# Nanobody design against the damage-inducible protein DinB

The target is the damage-inducible protein DinB from Rhodobacterales.

Target sequence: MISAEYCRLMARYNSWQNGSLVTAADGLTNADRWKDRGAFFQSIAATLNHLYWADALMLERLKGNPRPEDNIRHSLTSPSDWDEFKTLRSQRNEEIEDWAAQLRDVELCGMLAWYPGDGSTRIEKPKALCAIELFNHQTHHRGQIHAMLTAAGARPEATDLSMLP

Starting nanobody, numbered sequentially along the chain: QVQLVESGGGLVQAGGSLRLSCAASGRTDSINVMGWFRQAPGKEREFVAVVFVRIGMTDYAHSVKGRFTISRDNAKNTVYLQMNSLKPEDTAVYYCAVAYVIKPYDEMDYWGQGTQVTVSS

In silico complex, binder last:
């Protein structure tokens, strides 16, 4: 079981690390951000887009929306404009922190339910598990992005959670 | 070089169904994105659906999600678009397109000649 304070810590870590990777990617050309580098989603840009939309969907589930895909569409290729992406990513980071700031421990004892966008049957999972998945999924894909960035000669910040300010 | 041949277009009444096919030939082993776009008269070409070949993910325009299904036959290098619950606003020339890498949809590498879909009320 996790606490609301764990979620607040991890939301701050996510904002720090997302900012680090965005700053490193900002130093690349747009062509370099979209270059196929062999990752699961091929490129830095596509993987960043995946994370942005996955965060949007997971956060809506955590807020109690059972049909987040009615209004949120995952895309590997949108936004295509880098300045727009930077703005949207920063706003999403703040939304995750705001969610964590309002979270109470008792809310993590319950269940979430939602309907997958593919029309399959209703899914029900512990809210605490869904919160862990948000942060774990972020860290997983940030590892892919970090590897691509360092291979491209960029230098993200340190990643140690214990170094979080 | 990749050549793309669409088929399956035609006239259908509103609420009906059509299945489009796109056969790819030539250098197909490096294709990573296959999909469908459409252009109605007087409008810009718009995204409809794609499949990301190696990872198996799909993406749909909001206007067609739940009604259209993209699928692929690996053995035949063919992508399909099953169009159900068709509406007059779906009337357009439908184009098949492919890309070697995942990238913004306005930068697809090869395009077919298109097939007309007309939905009557």
């Amino acid at each position: 079981m996790i606490s609301a304070e764990y979620c607040r810590l991890m939301a701050r870590y996510n904002s720090w690390q997302n900012g680090s990777l965005v700053t490193a990617a900002d130093g690349l050309t747009n062509a370099d951000r979209w270059k196929d580098r062999g990752a699961f989603f091929q490129s830095i840009a596509a993987t960043l887009n995946h994370l942005y939309w996955a965060d949007a969907l997971m956060l809506e589930r955590l807020k109690g929306n059972p049909r987040p895909e009615d209004n949120i569409r995952h895309s590997l290729t949108s936004p295509s404009d880098w300045d727009e992406f930077k703005t949207l990513r920063s706003q999403r980071n703040e939304e995750i922190e705001d969610w964590a700031a309002q979270l109470r421990d008792v809310e993590l004892c319950g269940m979430l339910a939602w309907y997958p966008g593919d029309g399959s049957t209703r899914i029900e999972k512990p809210k605490a598990l869904c919160a862990i998945e948000l942060f774990n999924h972020q860290t997983h894909h940030r590892g892919q992005i970090h590897a691509m960035l360092t291979a491209a000669g960029a230098r993200p910040e340190a990643t140690d959670l214990s170094m979080l300010p | 070089q990749v050549q793309l041949v669409e088929s399956g277009g035609g006239l259908v009444q509103a609420g009906g169904s059509l299945r489009l096919s796109c056969a790819a030939s030539g250098r197909t082993d490096s294709i990573n994105v296959m999909g469908w776009f459409r252009q109605a008269p007087g409008k810009e070409r718009e995204f409809v659906a794609v499949v990301f070949v190696r990872i198996g993910m799909t993406d749909y325009a909001h206007s067609v999600k739940g009604r259209f299904t993209i699928s692929r036959d690996n053995a035949k290098n063919t992508v399909y678009l099953q169009m159900n619950s068709l509406k007059p606003e779906d009337t357009a020339v439908y184009y098949c397109a492919v890309a070697y890498v995942i990238k913004p949809y306005d930068e697809m590498d090869y395009w077919g000649q298109g097939t007309q879909v007309t939905v009557s009320s």

Nothing here is measured in a lab: every structure is computed, and every effect is judged from the predicted interface.

## Round 1: Y105->H

With Y105->H in CDR3, the nanobody is predicted to bind much more tightly. The tyrosine only packs against target T77, whereas the histidine hydrogen-bonds to it, so a smaller polar ring seems to suit this hydroxyl-bearing spot. In CDR2, M57 and D59 also gain contacts with target R73 and H74, although framework K65 loses its salt bridge to target E69. This becomes the working design.

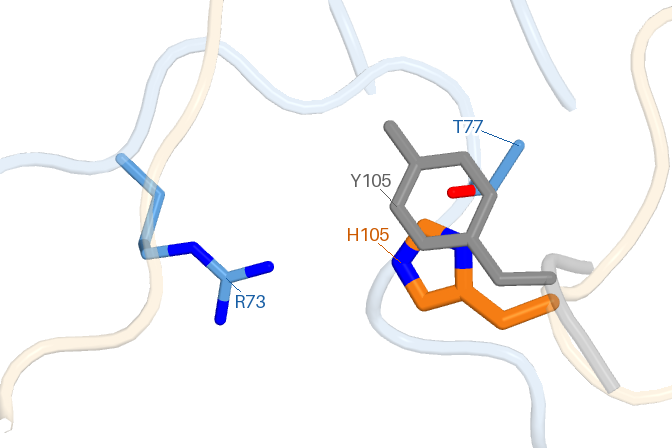
Y105->H beside target R73 and T77, with the old side chain gray, the new one orange and target residues blue. In every panel, a dashed line is a polar contact in that particular model; the text goes by what most predictions agree on, which may be fewer bonds.

## Round 2: T58->D and K103->Y

Pairing T58->D in CDR2 with K103->Y in CDR3 gives much weaker predicted binding. Both original residues are peripheral, T58 grazing target H74 and K103 grazing W34 and T77. The variant docks differently: D58 has no stable partner, while Y103 packs against target L57 and hydrogen-bonds to R67. Either replacement could be behind the shift, and neither is kept.

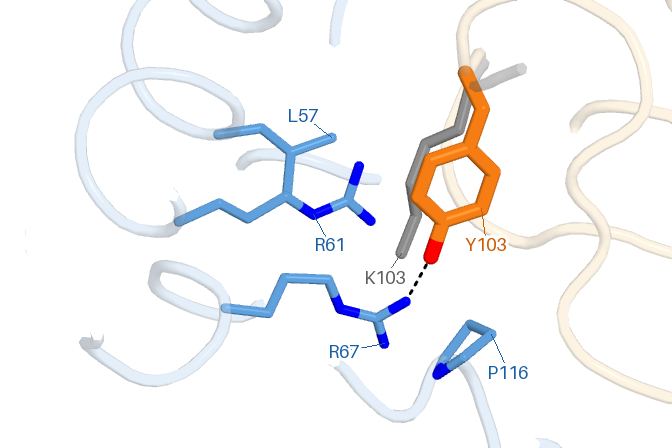
K103->Y near target L57, R61, R67 and P116, with the old binder laid onto the new pose.

## Round 3: I102->L

On its own, I102->L in CDR3 is predicted to bind more weakly. Isoleucine packs against target Q42 and L76, and its backbone hydrogen-bonds to Q42. Leucine keeps the packing and reaches T77, but the hydrogen bond disappears. Moving the side chain's branch point may shift the backbone in these surroundings. The working design retains I102.

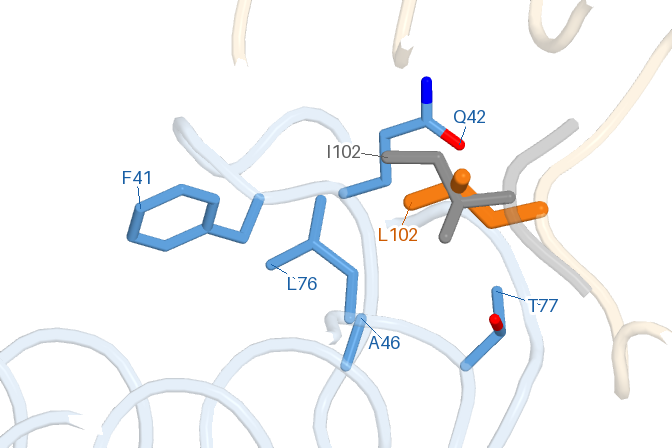
I102->L among target F41, Q42, A46, L76 and T77.

## Round 4: T58->L and V101->T

Tighter binding is predicted for T58->L in CDR2 together with V101->T in CDR3. Leucine brushes target H74 just as threonine does. At 101, valine lies loosely against target W34, D36 and Q42, and the similarly shaped but more polar threonine stays near only the last two. These faint contacts don't explain the gain, but both replacements enter the working design.

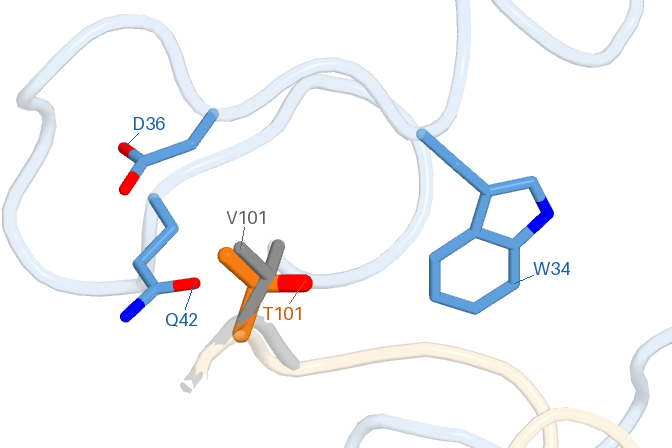
V101->T near target W34, D36 and Q42.

## Round 5: F52->K and I102->Y

The combination of F52->K in CDR2 and I102->Y in CDR3 is predicted to bind far more weakly, and the model cannot place it reliably. In the working design, F52 rests on target S75, L76 and T77, and I102 also packs against L76. Lysine could bring a charge onto that hydrophobic contact, and tyrosine may be too large for the space between Q42 and L76. Both are dropped.

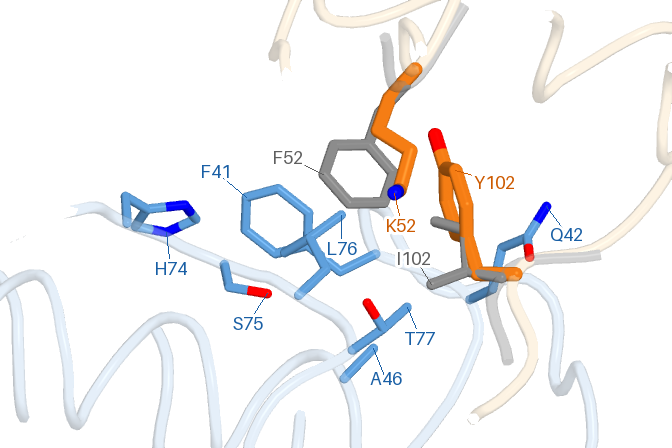
I102->Y and F52->K, with target F41, Q42, H74, S75, L76 and T77.

## Round 6: N32->F, F52->Y and I102->L

With N32->F in CDR1, F52->Y in CDR2 and I102->L in CDR3, the design is predicted to bind more tightly. F32 packs against target Q42, which the asparagine hardly reaches. Y52 keeps a ring on target L76 and adds a hydrogen bond to its backbone. L102 packs against Q42, L76 and T77, this time preserving the backbone hydrogen bond to Q42. The backbones of binder Y100 and H105 also gain hydrogen bonds, to target Q42 and S80 respectively.

The same leucine lowers predicted binding in round 3, so either its effect depends on its neighbors or the other replacements outweigh it. All three are carried into the working design.

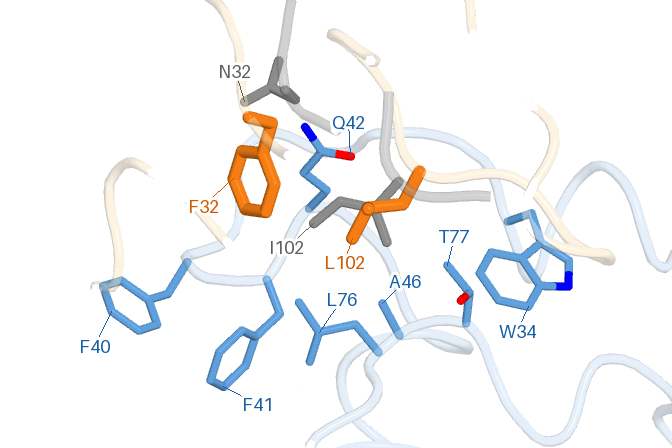
I102->L and N32->F, with target W34, F40, F41, Q42, L76 and T77.

## Round 7: Y52->W and L102->Y

Making Y52->W and L102->Y together is predicted to weaken binding greatly, leaving no trustworthy docked structure. Tryptophan lacks the hydroxyl that tyrosine can offer the backbone of target L76, and both new side chains add bulk around that residue. Crowding is plausible, especially as round 5 also has tyrosine at 102, though neither round tests it alone. The working design stands.

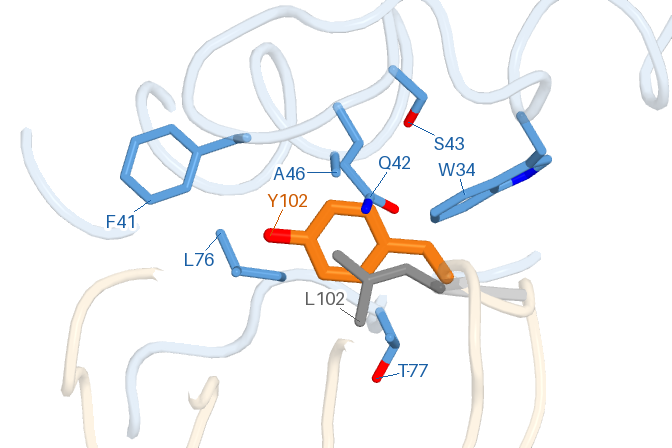
L102->Y with target W34, F41, Q42, L76 and T77.

## Round 8: L58->A, D59->S and H105->L

The set L58->A, D59->S and H105->L is expected to bind much more weakly, and its placement on the target is uncertain. L58 contributes little direct contact, but D59 forms a salt bridge with target R73, hydrogen-bonds to the backbone of H74 and packs along R73 to S75. Serine cannot supply that charge. Leucine at 105 also puts a nonpolar group where histidine meets target S80. Any of these could matter, and none is retained.

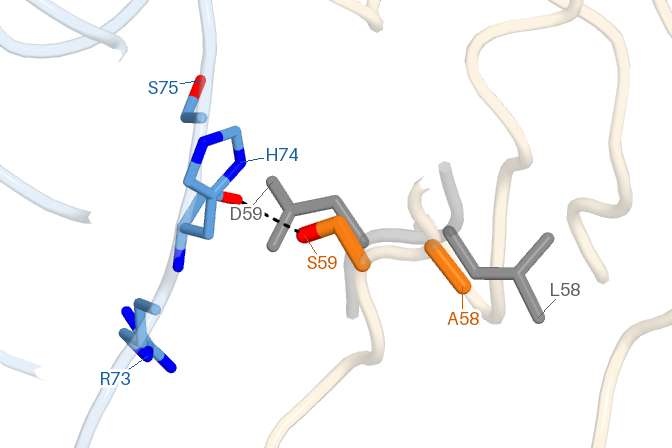
D59->S and L58->A beside target R73, H74 and S75.

## Round 9: Y52->V, D59->N and Y100->H

Predicted binding is far weaker with Y52->V and D59->N in CDR2 plus Y100->H in CDR3, and no convincing pose emerges. Valine gives up the ring and hydroxyl that meet target L76. Asparagine keeps aspartate's shape but cannot form a salt bridge with target R73. Y100 bonds to target Q42 through its backbone, so histidine's effect is harder to read. The set is discarded.

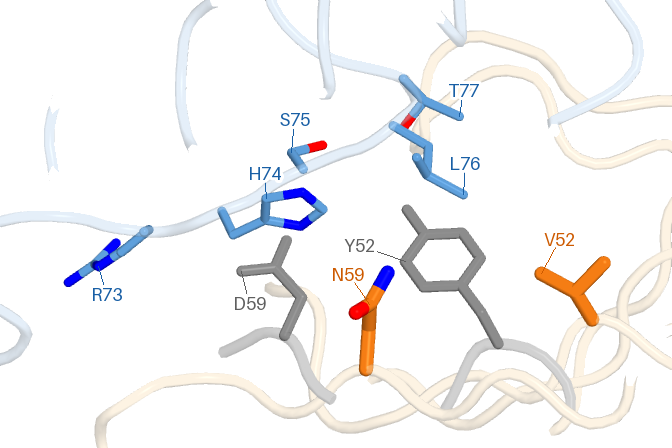
D59->N and Y52->V along target R73 to T77.

## Round 10: Y52->F, L58->A and L102->I

The variant carrying Y52->F, L58->A and L102->I is predicted to bind much more weakly. F52 packs against target L76 and T77 but has no hydroxyl for the L76 backbone. A58 grazes target H74 as leucine does, and I102 keeps the bond to Q42 while trading T77 for F41. Binder D59 gains a hydrogen bond to S75 and loses the one to H74, while the F47 contact with target R73 and the Y100 bond to Q42 vanish.

Positions 52 and 102 are back to their starting residues here, which suggests that F32 is not enough to carry round 6's gain, although A58 clouds the comparison. The working design is unchanged.

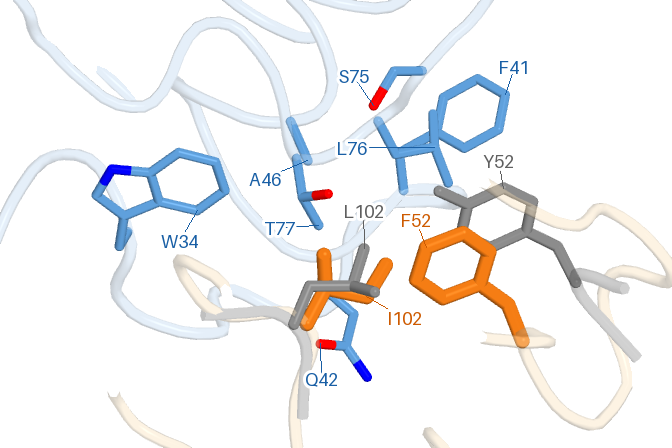
L102->I and Y52->F, with target F41, Q42, S75, L76 and T77.

## Round 11: F32->L, L58->I and D59->N

Together, F32->L, L58->I and D59->N give far weaker predicted binding, with no dependable model of the complex. The ring on target Q42 is removed, the branching beside H74 changes, and the charge facing R73 is neutralized. As in rounds 8 and 9, losing that charge is a reasonable suspect, but it always comes with other replacements. None is adopted.

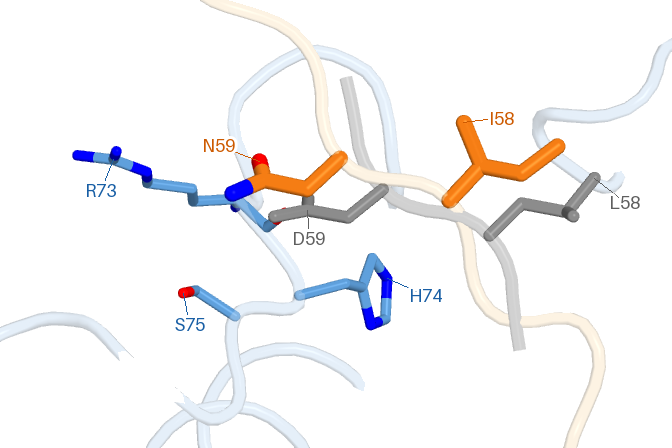
D59->N and L58->I next to target R73, H74 and S75.

## Round 12: F32->Y, L102->G and D106->G

The design with F32->Y in CDR1 and L102->G and D106->G in CDR3 is predicted to bind much more weakly. Y32 still packs against target Q42 and adds a hydrogen bond to the F41 backbone. G102 keeps its backbone bond to Q42 but loses all of leucine's packing, and G106 loses aspartate's hydrogen bond to target T77. Binder Y52 picks up T77, yet Y100 no longer bonds to Q42 and H105 stops packing against S80. The glycines probably leave CDR3 underpacked and more flexible. All three are set aside.

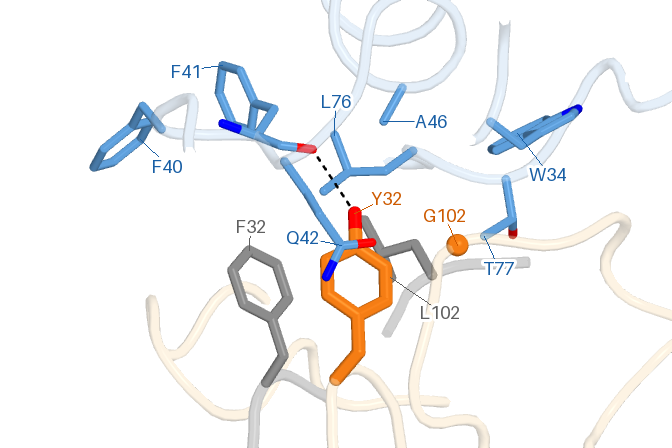
L102->G and F32->Y, with target F40, F41, Q42, L76 and T77.

## Round 13: F32->L and I55->V

Combining F32->L with I55->V in CDR2 is predicted to weaken binding sharply. V55 still packs against target F40 and F41, but L32 only skims Q42, and binder Y100 and L102 both lose their backbone bonds to it. New packing by binder R54, M57 and K65 apparently cannot compensate. A ring at 32 may help hold Q42 against CDR3, though the smaller valine could share the blame. The pair is not kept.

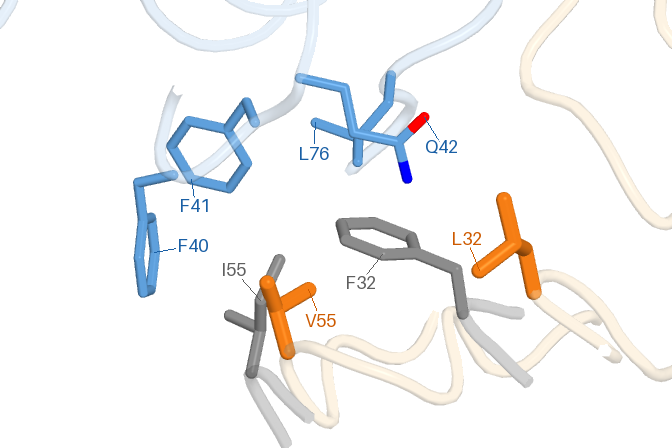
I55->V and F32->L near target F40, F41, Q42 and L76.

## Round 14: F32->L, I55->V and D59->E

F32->L, I55->V and D59->E together are predicted to bind far more weakly than the working design. L32 again sits loosely on target Q42, and V55 stays on F40 and F41. The longer glutamate preserves the salt bridge to target R73 but hydrogen-bonds to S75 instead of the H74 backbone. Binder Y52 gains a bond to T77, while F47, Y100 and P104 lose their contacts with target R73, Q42 and W34 respectively. The other two replacements already cause a large predicted drop in round 13, so this says little against glutamate itself. Nothing is carried forward.

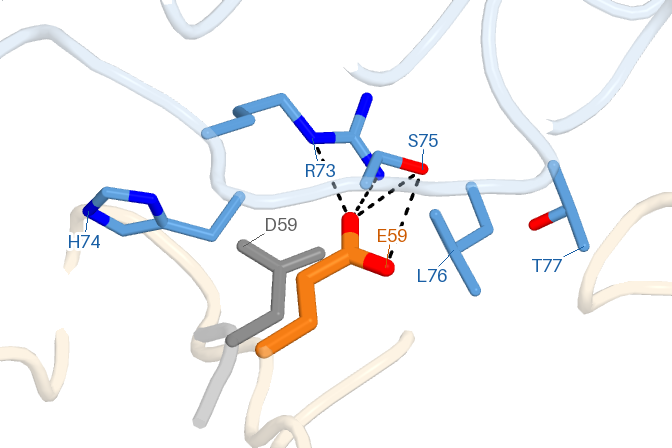
D59->E alongside target R73 to T77.

## Round 15: F32->R, Y52->L and P104->S

Much weaker binding is predicted for F32->R, Y52->L and P104->S, and the model finds no reliable way to dock the variant. The aromatic rings on target Q42 and L76 both go, along with the hydrogen bond to the L76 backbone. Serine also replaces the rigid proline that packs against the helical target residue W34, possibly loosening CDR3. Their separate effects are unknown, and the working design stays as it is.

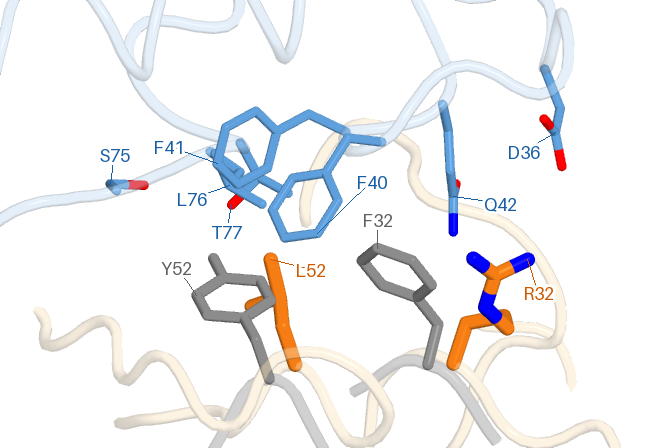
Y52->L and F32->R, with target D36, F40, F41, Q42, L76 and T77.

## What the predictions favor for DinB

The best design is the one from round 6, predicted to bind much more tightly than the start through a confidently modelled interface. It carries N32->F, F52->Y, T58->L, V101->T, I102->L and Y105->H.

Final sequence: QVQLVESGGGLVQAGGSLRLSCAASGRTDSIFVMGWFRQAPGKEREFVAVVYVRIGMLDYAHSVKGRFTISRDNAKNTVYLQMNSLKPEDTAVYYCAVAYTLKPHDEMDYWGQGTQVTVSS

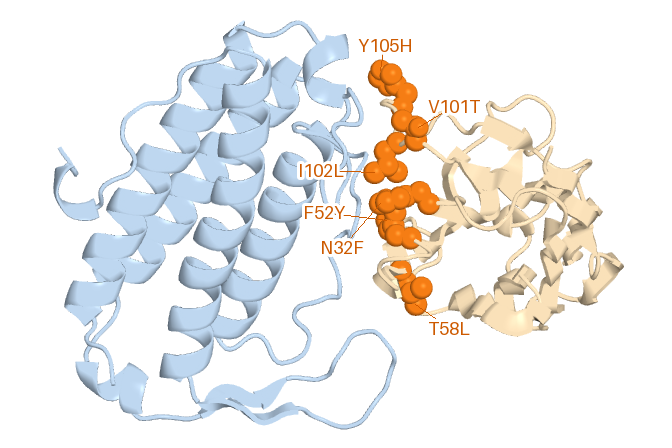
The final complex, with the target pale blue, the binder pale orange and side chains that differ from the start as orange spheres.

The modelled interface rests mainly on two target loop segments, F40 to Q42 and E69 to S80. At the first, the predictions favor an aromatic binder residue at 32 against Q42, backbone hydrogen bonds to Q42 from 100 and 102, and hydrophobic I55 on F40 and F41. A medium aliphatic side chain at 102 bridges to target L76, with leucine at home alongside F32 and Y52.

Along the second, they favor tyrosine at 52 for packing and hydrogen bonding at L76, and aspartate at 59 facing R73, supported by binder F47, M57, Y60 and K65. Near target T77 and S80, they favor polar H105 and D106, with neighboring P104 on W34. Histidine at 105 is the only gain traced to a single replacement, and L58 and T101 are favored as a pair without an evident contact to explain it.

The predictions argue against tyrosine or glycine at 102, a neutral residue at 59, nonaromatic residues or tryptophan at 52, and leucine or arginine at 32. Each of those warnings comes from combined replacements, so none is established on its own.